# Ranking nanobody variants against Vibrio NifW

NifW is a nitrogenase-stabilizing and protective protein, and the Vibrio sequence used here may represent one domain of it. The site is mostly helical, a hydrophobic patch bordered by polar and charged side chains.

Target sequence: MYLELESDFTEQLALLETAEDFLDYFVVDYDPELVEKKHIPLLRLFQKLLVCKPNADYATYQKSLRLAYKQISLGHEPMIAAGGCASCASDCSASGE

Starting nanobody (VHH): QVQLVETGGGLVQPGGSLRLSCTASGFTFDITLMNWVRQAPGKGLEWLSGILWFLGITYYADSVKGRFTISRDNAKNTLYLQMNSLQPDDTAVYFCAKGALFRPRSSELLSGAIWGQGTQVTVSS

Co-folded model of the target and the binder:
């Protein structure tokens, strides 16, 4: 039972290919034209936000994707590199230098 | 243009090891799900392993779990398959493939994959 529950979440991730797939799966509202233009930096930022959070669950993925989307929508890409989120980025800076 | 080039195949004795490489170009590798599949003589394609583009999350078919290890180097646009404890039943042409291709723990492949020309692996005493 418990192994299957972890497998179900992890298996669902394998079915997600595009940024829209992730946004739909995690129920994150988005502007389709913005995502079409910025899906690459969005997905890269999403990964950076998750690097500090081993064993993250659905809710943590969802929060991280919402934050990544918000940053991209505001025109910010390197918020983590600029040291913006101290609680989530202090040990996992993208650059540190 | 998408290109996938597999290397590292060869002849090996049972119990031996090989490491396959797949060099990718023509797409954004570091945000792309990658896979290994194989085709044994006279048989259909079998999905073996997949790796997500983030967090090192990996998947394996039951037939290779514990013996094969998928990995990637995004800086080199290269996908790897470390194969240990090889047996004659592992003899096949091995391909790397890009995209959401598989359902984990299933022998059934999803359509629409792009793959390379393959590399032959032969396990024989």
């Amino acid at each position: 039972m418990y192994l299957e529950l972890e497998s179900d979440f992890t298996e669902q991730l394998a079915l997600l290919e595009t940024a829209e797939d992730f946004l739909d799966y995690f129920v994150v509202d988005y502007d389709p034209e913005l995502v079409e233009k910025k899906h690459i930096p969005l997905l890269r930022l999403f990964q950076k936000l998750l690097v500090c959070k081993p064993n993250a669950d659905y809710a943590t993925y969802q929060k991280s994707l919402r934050l990544a989307y918000k940053q991209i929508s505001l025109g910010h890409e390197p918020m983590i590199a600029a040291g913006g989120c101290a609680s989530c980025a202090s040990d996992c800076s993208a650059s540190g230098e | 243009q998408v290109q996938l080039v597999e290397t590292g195949g060869g002849l090996v004795q049972p119990g031996g090891s090989l490491r396959l490489s797949c060099t990718a170009s023509g797409f954004t590798f570091d945000i792309t799900l990658m896979n290994w599949v194989r085709q044994a003589p006279g048989k259909g394609l079998e999905w073996l392993s997949g790796i997500l583009w983030f967090l090192g999350i990996t998947y394996y078919a039951d037939s290779v779990k514990g013996r094969f290890t998928i990995s990637r180097d995004n800086a080199k646009n290269t996908l790897y398959l470390q194969m240990n404890s090889l047996q004659p039943d592992d003899t096949a042409v091995y391909f790397c493939a890009k995209g959401a291709l598989f359902r984990p723990r299933s022998s059934e492949l999803l359509s629409g994959a792009i793959w390379g020309q393959g590399t032959q692996v032969t396990v024989s005493s």

All structures and outcomes here are computed rather than measured, so each verdict on binding is a prediction from a modelled interface. Residues are numbered sequentially along each chain, not by an antibody scheme. Each variant is compared with the baseline, the best design so far, and its changes carry forward only if it becomes the new baseline.

## p.Leu52Tyr

How does tyrosine fare at CDR2 position 52? It is disfavored by the calculation. Leucine rests against target Leu13 and Ala14. The larger ring may crowd that spot, but the variant cannot be placed reliably, so its contacts are unknown.

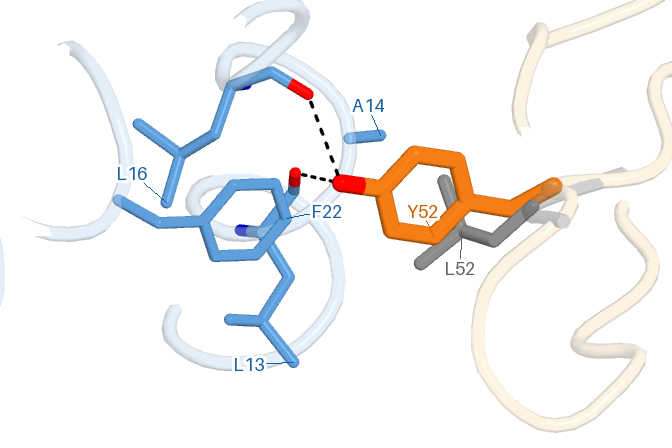
p.Leu52Tyr, with the old side chain in gray, the new one in orange, and target Leu13, Ala14, Leu16 and Phe22 in blue. These views use one predicted model apiece and draw its polar contacts as dashes; the text follows the consensus of the predictions, so the two can differ.

## p.Leu55Gly

What happens when CDR2's Leu55 becomes glycine? The result is a large predicted gain and a new baseline. Leucine lies against target Leu50 and Val51, whereas glycine only grazes target Tyr61.

Elsewhere, binder Asp30 gains a backbone hydrogen bond to target Gln47, and binder Ile31 and Trp53 reach target Arg44 and Phe46, respectively. The salt bridge from binder Arg105 to target Glu11 is lost. Glycine's small size and flexibility may let the neighboring residues settle more closely.

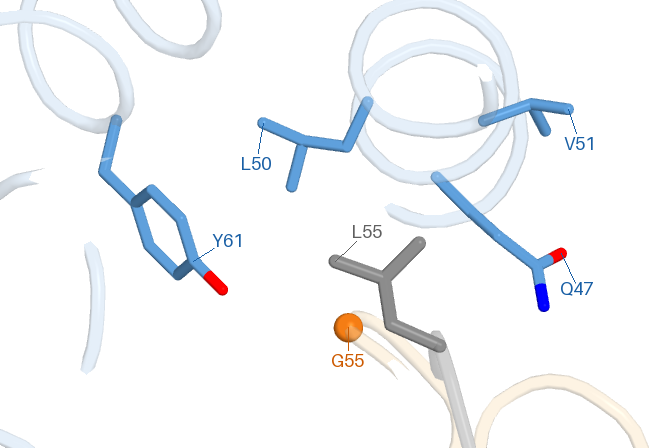
p.Leu55Gly beside target Gln47, Leu50, Val51 and Tyr61.

## p.Ile31Val and p.Phe54Trp

What comes of pairing valine at CDR1 position 31 with tryptophan at CDR2 position 54? The modelled interface deteriorates sharply. The shorter valine keeps target Leu43 and Arg44 but loses Ile40. Tryptophan retains phenylalanine's partners, adds target Gln47 and hydrogen-bonds to target Tyr61.

However, binder Asp30 loses its backbone hydrogen bond, and binder Trp53 and Ile57 part from target Phe46 and Thr10. This variant cannot separate the two changes.

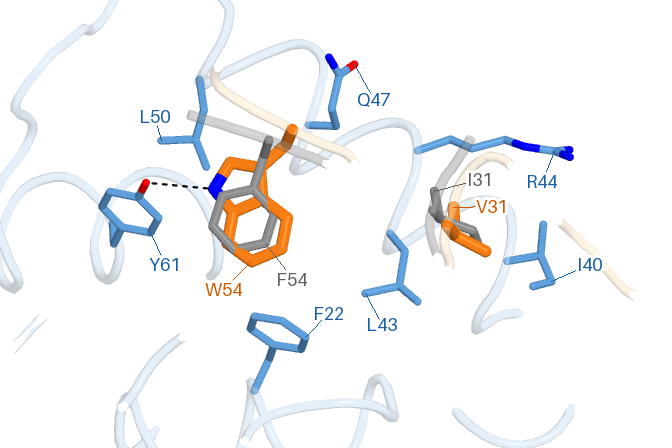
p.Ile31Val and p.Phe54Trp among target Phe22, Ile40, Leu43, Arg44, Gln47 and Tyr61.

## p.Trp53Tyr

Can tyrosine stand in for CDR2's Trp53? The change brings a large predicted loss. Tyrosine preserves contact with target Phe22 and Gln47, including the backbone hydrogen bond, but misses Leu43 and Phe46. Tryptophan's double ring probably covers hydrophobic surface that a single ring cannot span.

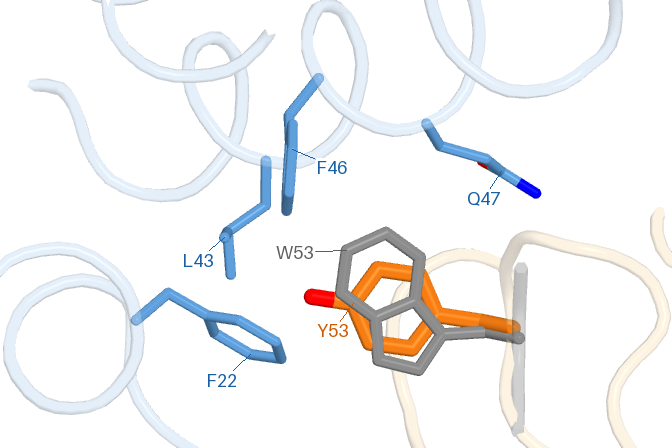
p.Trp53Tyr with target Phe22, Leu43, Phe46 and Gln47.

## p.Phe102Leu

What does leucine do in place of CDR3's Phe102? The prediction is essentially unchanged, and the baseline stays. Phenylalanine only brushes target Ala14 and Leu15. Leucine sits against the latter, while binder Trp53 loses target Phe46, possibly an even trade.

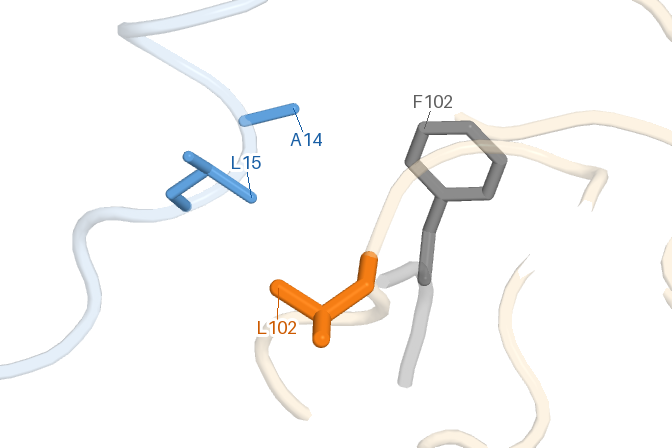
p.Phe102Leu near target Ala14 and Leu15.

## p.Leu52Gln and p.Phe54Leu

How does CDR2 respond to glutamine at 52 and leucine at 54? The pair is favored by the calculation and becomes the baseline. Gln52 keeps the packing against target Leu13 and adds a hydrogen bond to its backbone, which leucine's side chain cannot make. Leu54 retains target Phe22 and Tyr61, exchanging Leu13 and Leu50 for Phe46 and Gln47. Neither change can claim the credit from this comparison alone.

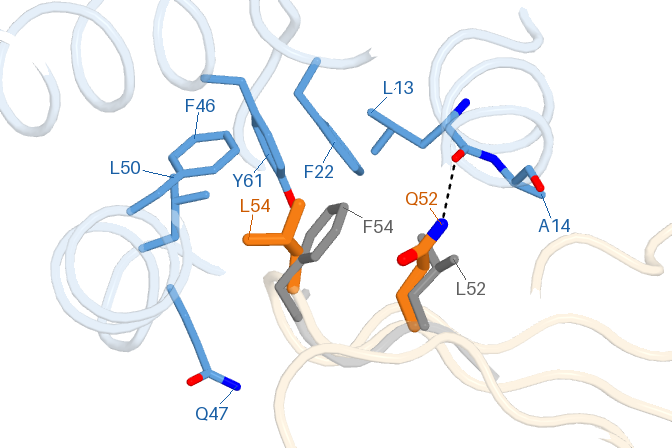
p.Leu52Gln and p.Phe54Leu amid target Leu13, Phe22, Phe46, Gln47, Leu50 and Tyr61.

## p.Ile57Val and p.Phe102Tyr

What about valine at CDR2 position 57 with tyrosine at 102? Together they give a predicted loss. Valine touches target Thr10 as isoleucine does, and tyrosine rests on target Ala14, which phenylalanine only skims. These contacts do not explain the decline.

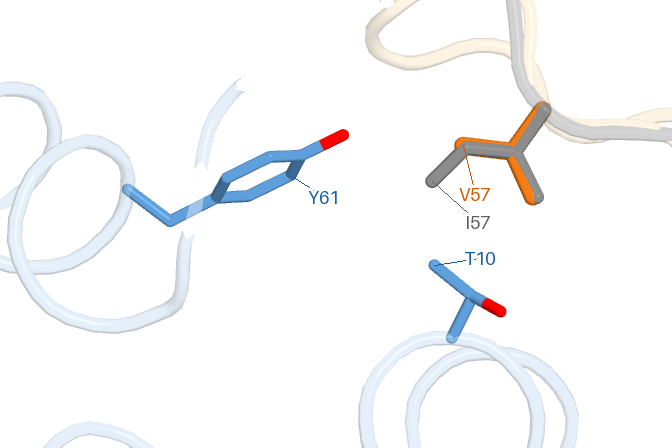
p.Ile57Val near target Thr10 and Tyr61, with the old binder overlaid on the new pose.

## p.Leu33Met

Does methionine at CDR1 position 33 make a difference? The modelled interface holds about level, so leucine stays. Both side chains meet target Ala14. A hydrogen bond appears between the backbones of binder Leu101 and that alanine, without evident benefit.

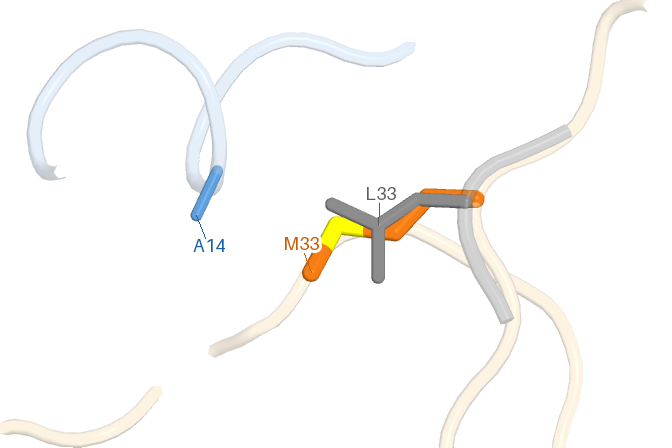
p.Leu33Met beside target Ala14.

## p.Ile57Thr and p.Phe102Leu

How do threonine at 57 and leucine at 102 fare together? The calculation disfavors them. Neither keeps a consistent hold on the target, so the packing against its Thr10 disappears. Binder Trp53 also loses target Phe46. These losses seem to outweigh a new backbone hydrogen bond between binder Leu101 and target Ala14.

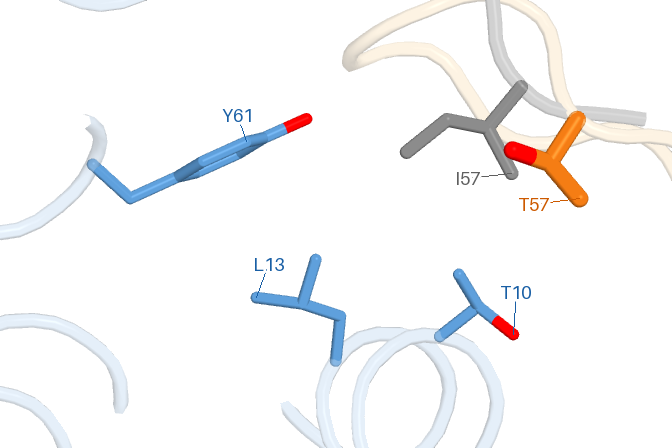
p.Ile57Thr with target Thr10, Leu13 and Tyr61.

## p.Gln52Val and p.Ala100Ile

What follows from valine at 52 and isoleucine at CDR3 position 100? The predicted loss is large. Valine touches target Ala14 but gives up glutamine's packing and hydrogen bond with target Leu13. Isoleucine presses on target Leu15, Leu16 and Glu17, which alanine scarcely reaches, while binder Trp53 loses target Phe46. Either change, or both, could be responsible.

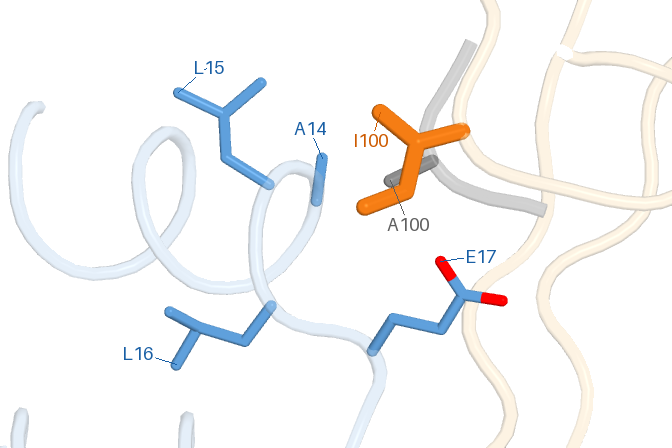
p.Ala100Ile alongside target Ala14, Leu15, Leu16 and Glu17.

## p.Tyr59Asp

Can aspartate take over from CDR2's Tyr59? It is strongly disfavored by the calculation. Tyrosine lies against target Thr10 and Ala14 and hydrogen-bonds to the threonine's backbone. A short, charged side chain probably cannot fill either role, though there is no dependable pose to confirm this.

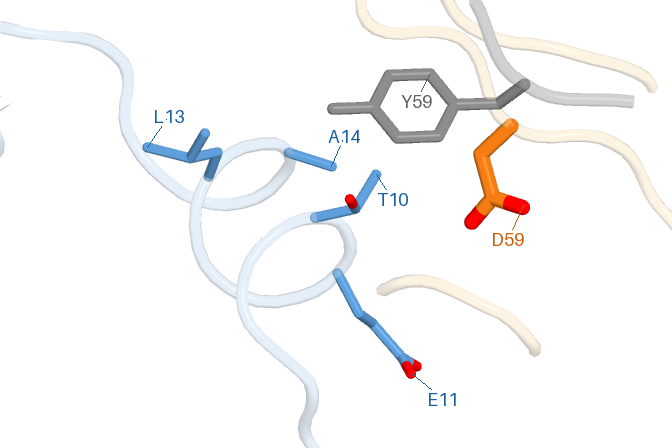
p.Tyr59Asp near target Thr10, Glu11, Leu13 and Ala14.

## p.Gln52Met

How does methionine compare with glutamine at 52? The calculation finds them about equal, and glutamine remains. Methionine loses the hydrogen bond to target Leu13 but still touches that residue and adds target Phe22. The extra hydrophobic contact may compensate.

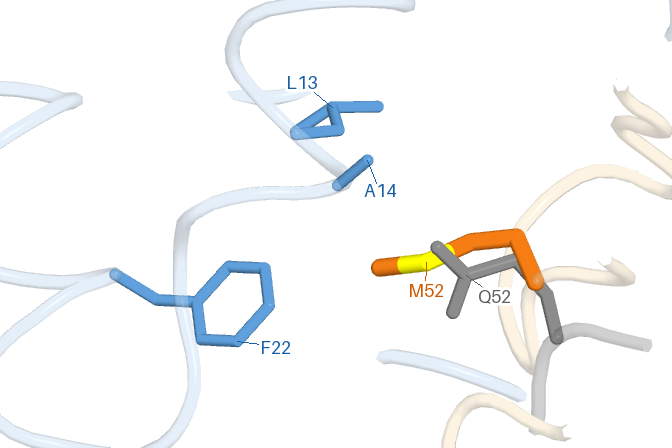
p.Gln52Met with target Leu13, Ala14 and Phe22.

## p.Ile31Leu

What if binder Ile31 becomes its isomer, leucine? There is no clear predicted gain or loss, so isoleucine stays. Both contact target Ile40, Leu43 and Arg44, suggesting that this spot accepts either branching pattern.

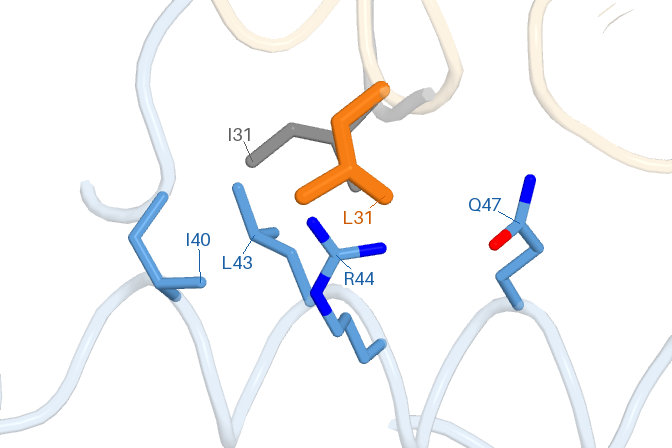
p.Ile31Leu beside target Ile40, Leu43, Arg44 and Gln47.

## p.Gln52Trp and p.Leu54Phe

What do tryptophan at 52 and phenylalanine at 54 do together? The modelled interface deteriorates greatly. Trp52 meets target Phe22 but abandons target Leu13 and its hydrogen bond. Phe54 touches target Gln47 and Leu50, losing leucine's contacts with Phe22, Phe46 and Tyr61. Binder Trp53 also loses its backbone hydrogen bond to target Gln47. Three consecutive aromatic residues may overcrowd the loop.

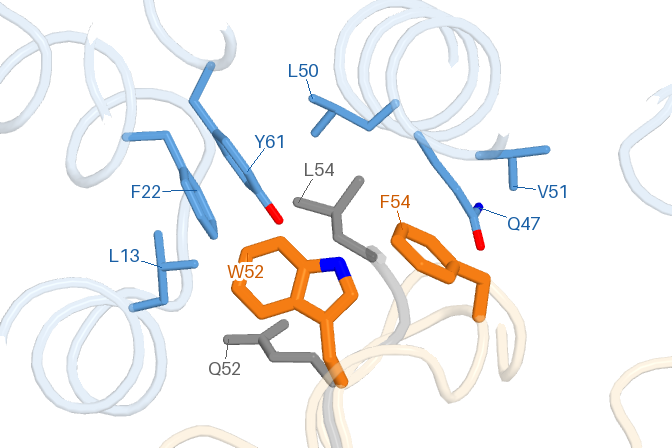
p.Gln52Trp and p.Leu54Phe near target Leu13, Phe22, Gln47, Leu50 and Tyr61, with the old binder overlaid on the new pose.

## p.Leu54Phe

And phenylalanine at 54 on its own? The modelled interface improves, making this the baseline. The ring trades target Phe46 and Gln47 for Leu13 and Leu50 while keeping Phe22 and Tyr61, plausibly filling this hydrophobic cluster better.

That points to Trp52 as the problem in the preceding variant. It also isolates p.Leu52Gln as a predicted gain, since nothing else separates this design from the earlier p.Leu55Gly baseline.

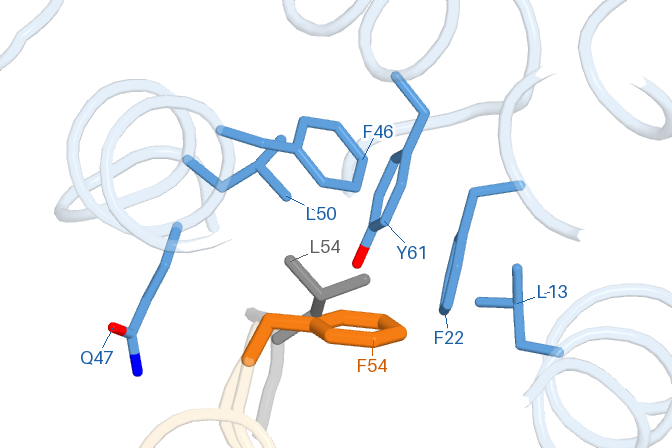
p.Leu54Phe among target Leu13, Phe22, Phe46, Gln47, Leu50 and Tyr61.

## p.Phe54Trp

How does tryptophan at 54 fare as a single change? It produces a large predicted loss. It keeps phenylalanine's partners, adding target Gln47 and a hydrogen bond to target Tyr61. Yet binder Ile31 loses target Arg44, and binder Trp53 loses its backbone hydrogen bond to target Gln47. The bulkier ring appears to gain contacts at its neighbors' expense.

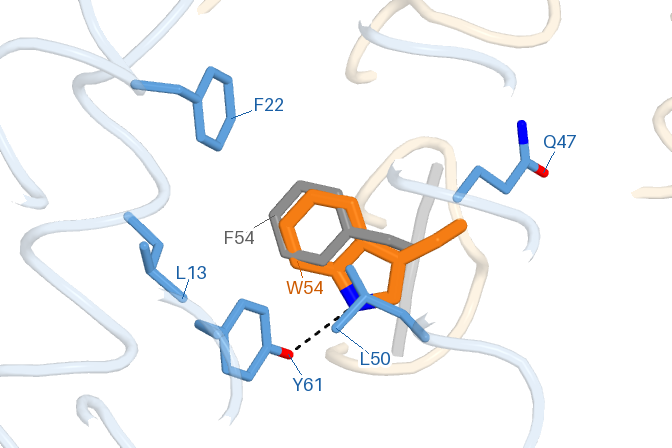
p.Phe54Trp with target Leu13, Phe22, Gln47, Leu50 and Tyr61.

## The best design

The top-ranked design carries p.Leu52Gln and p.Leu55Gly. The calculation strongly favors it over the start, and its interface is predicted with confidence.

Final sequence: QVQLVETGGGLVQPGGSLRLSCTASGFTFDITLMNWVRQAPGKGLEWLSGIQWFGGITYYADSVKGRFTISRDNAKNTLYLQMNSLQPDDTAVYFCAKGALFRPRSSELLSGAIWGQGTQVTVSS

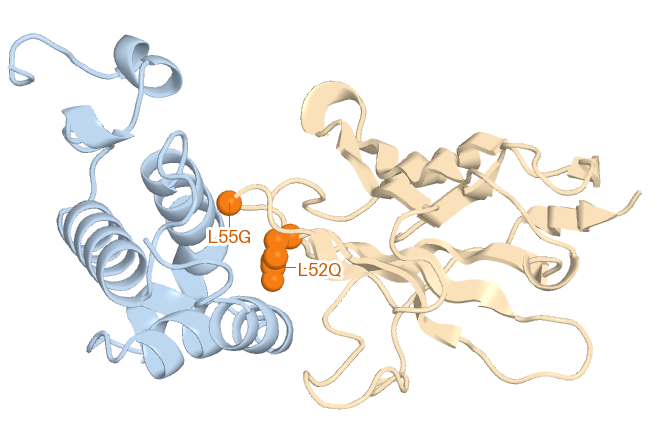
The whole final complex, with NifW in pale blue, the nanobody in pale orange and side chains that differ from the start as orange spheres.

## What NifW wants from a binder

The predictions favor an interface centered on CDR2, with Trp53 covering target Phe22, Leu43, Phe46 and Gln47, and Phe54 among target Leu13, Phe22, Leu50 and Tyr61. They prefer glycine to leucine at binder position 55. Position 52 suits a flexible, unbranched side chain beside target Leu13: glutamine, or methionine, which matches it when 54 is leucine. Binder Tyr59 supplies both packing and a hydrogen bond at target Thr10.

Around that core, binder Asp30 forms a salt bridge with target Arg44, and position 31 accepts isoleucine or leucine. Methionine at 33 and leucine at 102 make little predicted difference. Isoleucine is the cautious choice at 57, although its replacements appear only in pairs.

The predictions argue against aromatic residues at 52, tyrosine at 53, tryptophan or leucine at 54, and aspartate at 59. They tend to favor side chains that fit while leaving their neighbors' contacts intact, even over ones that make more contacts of their own.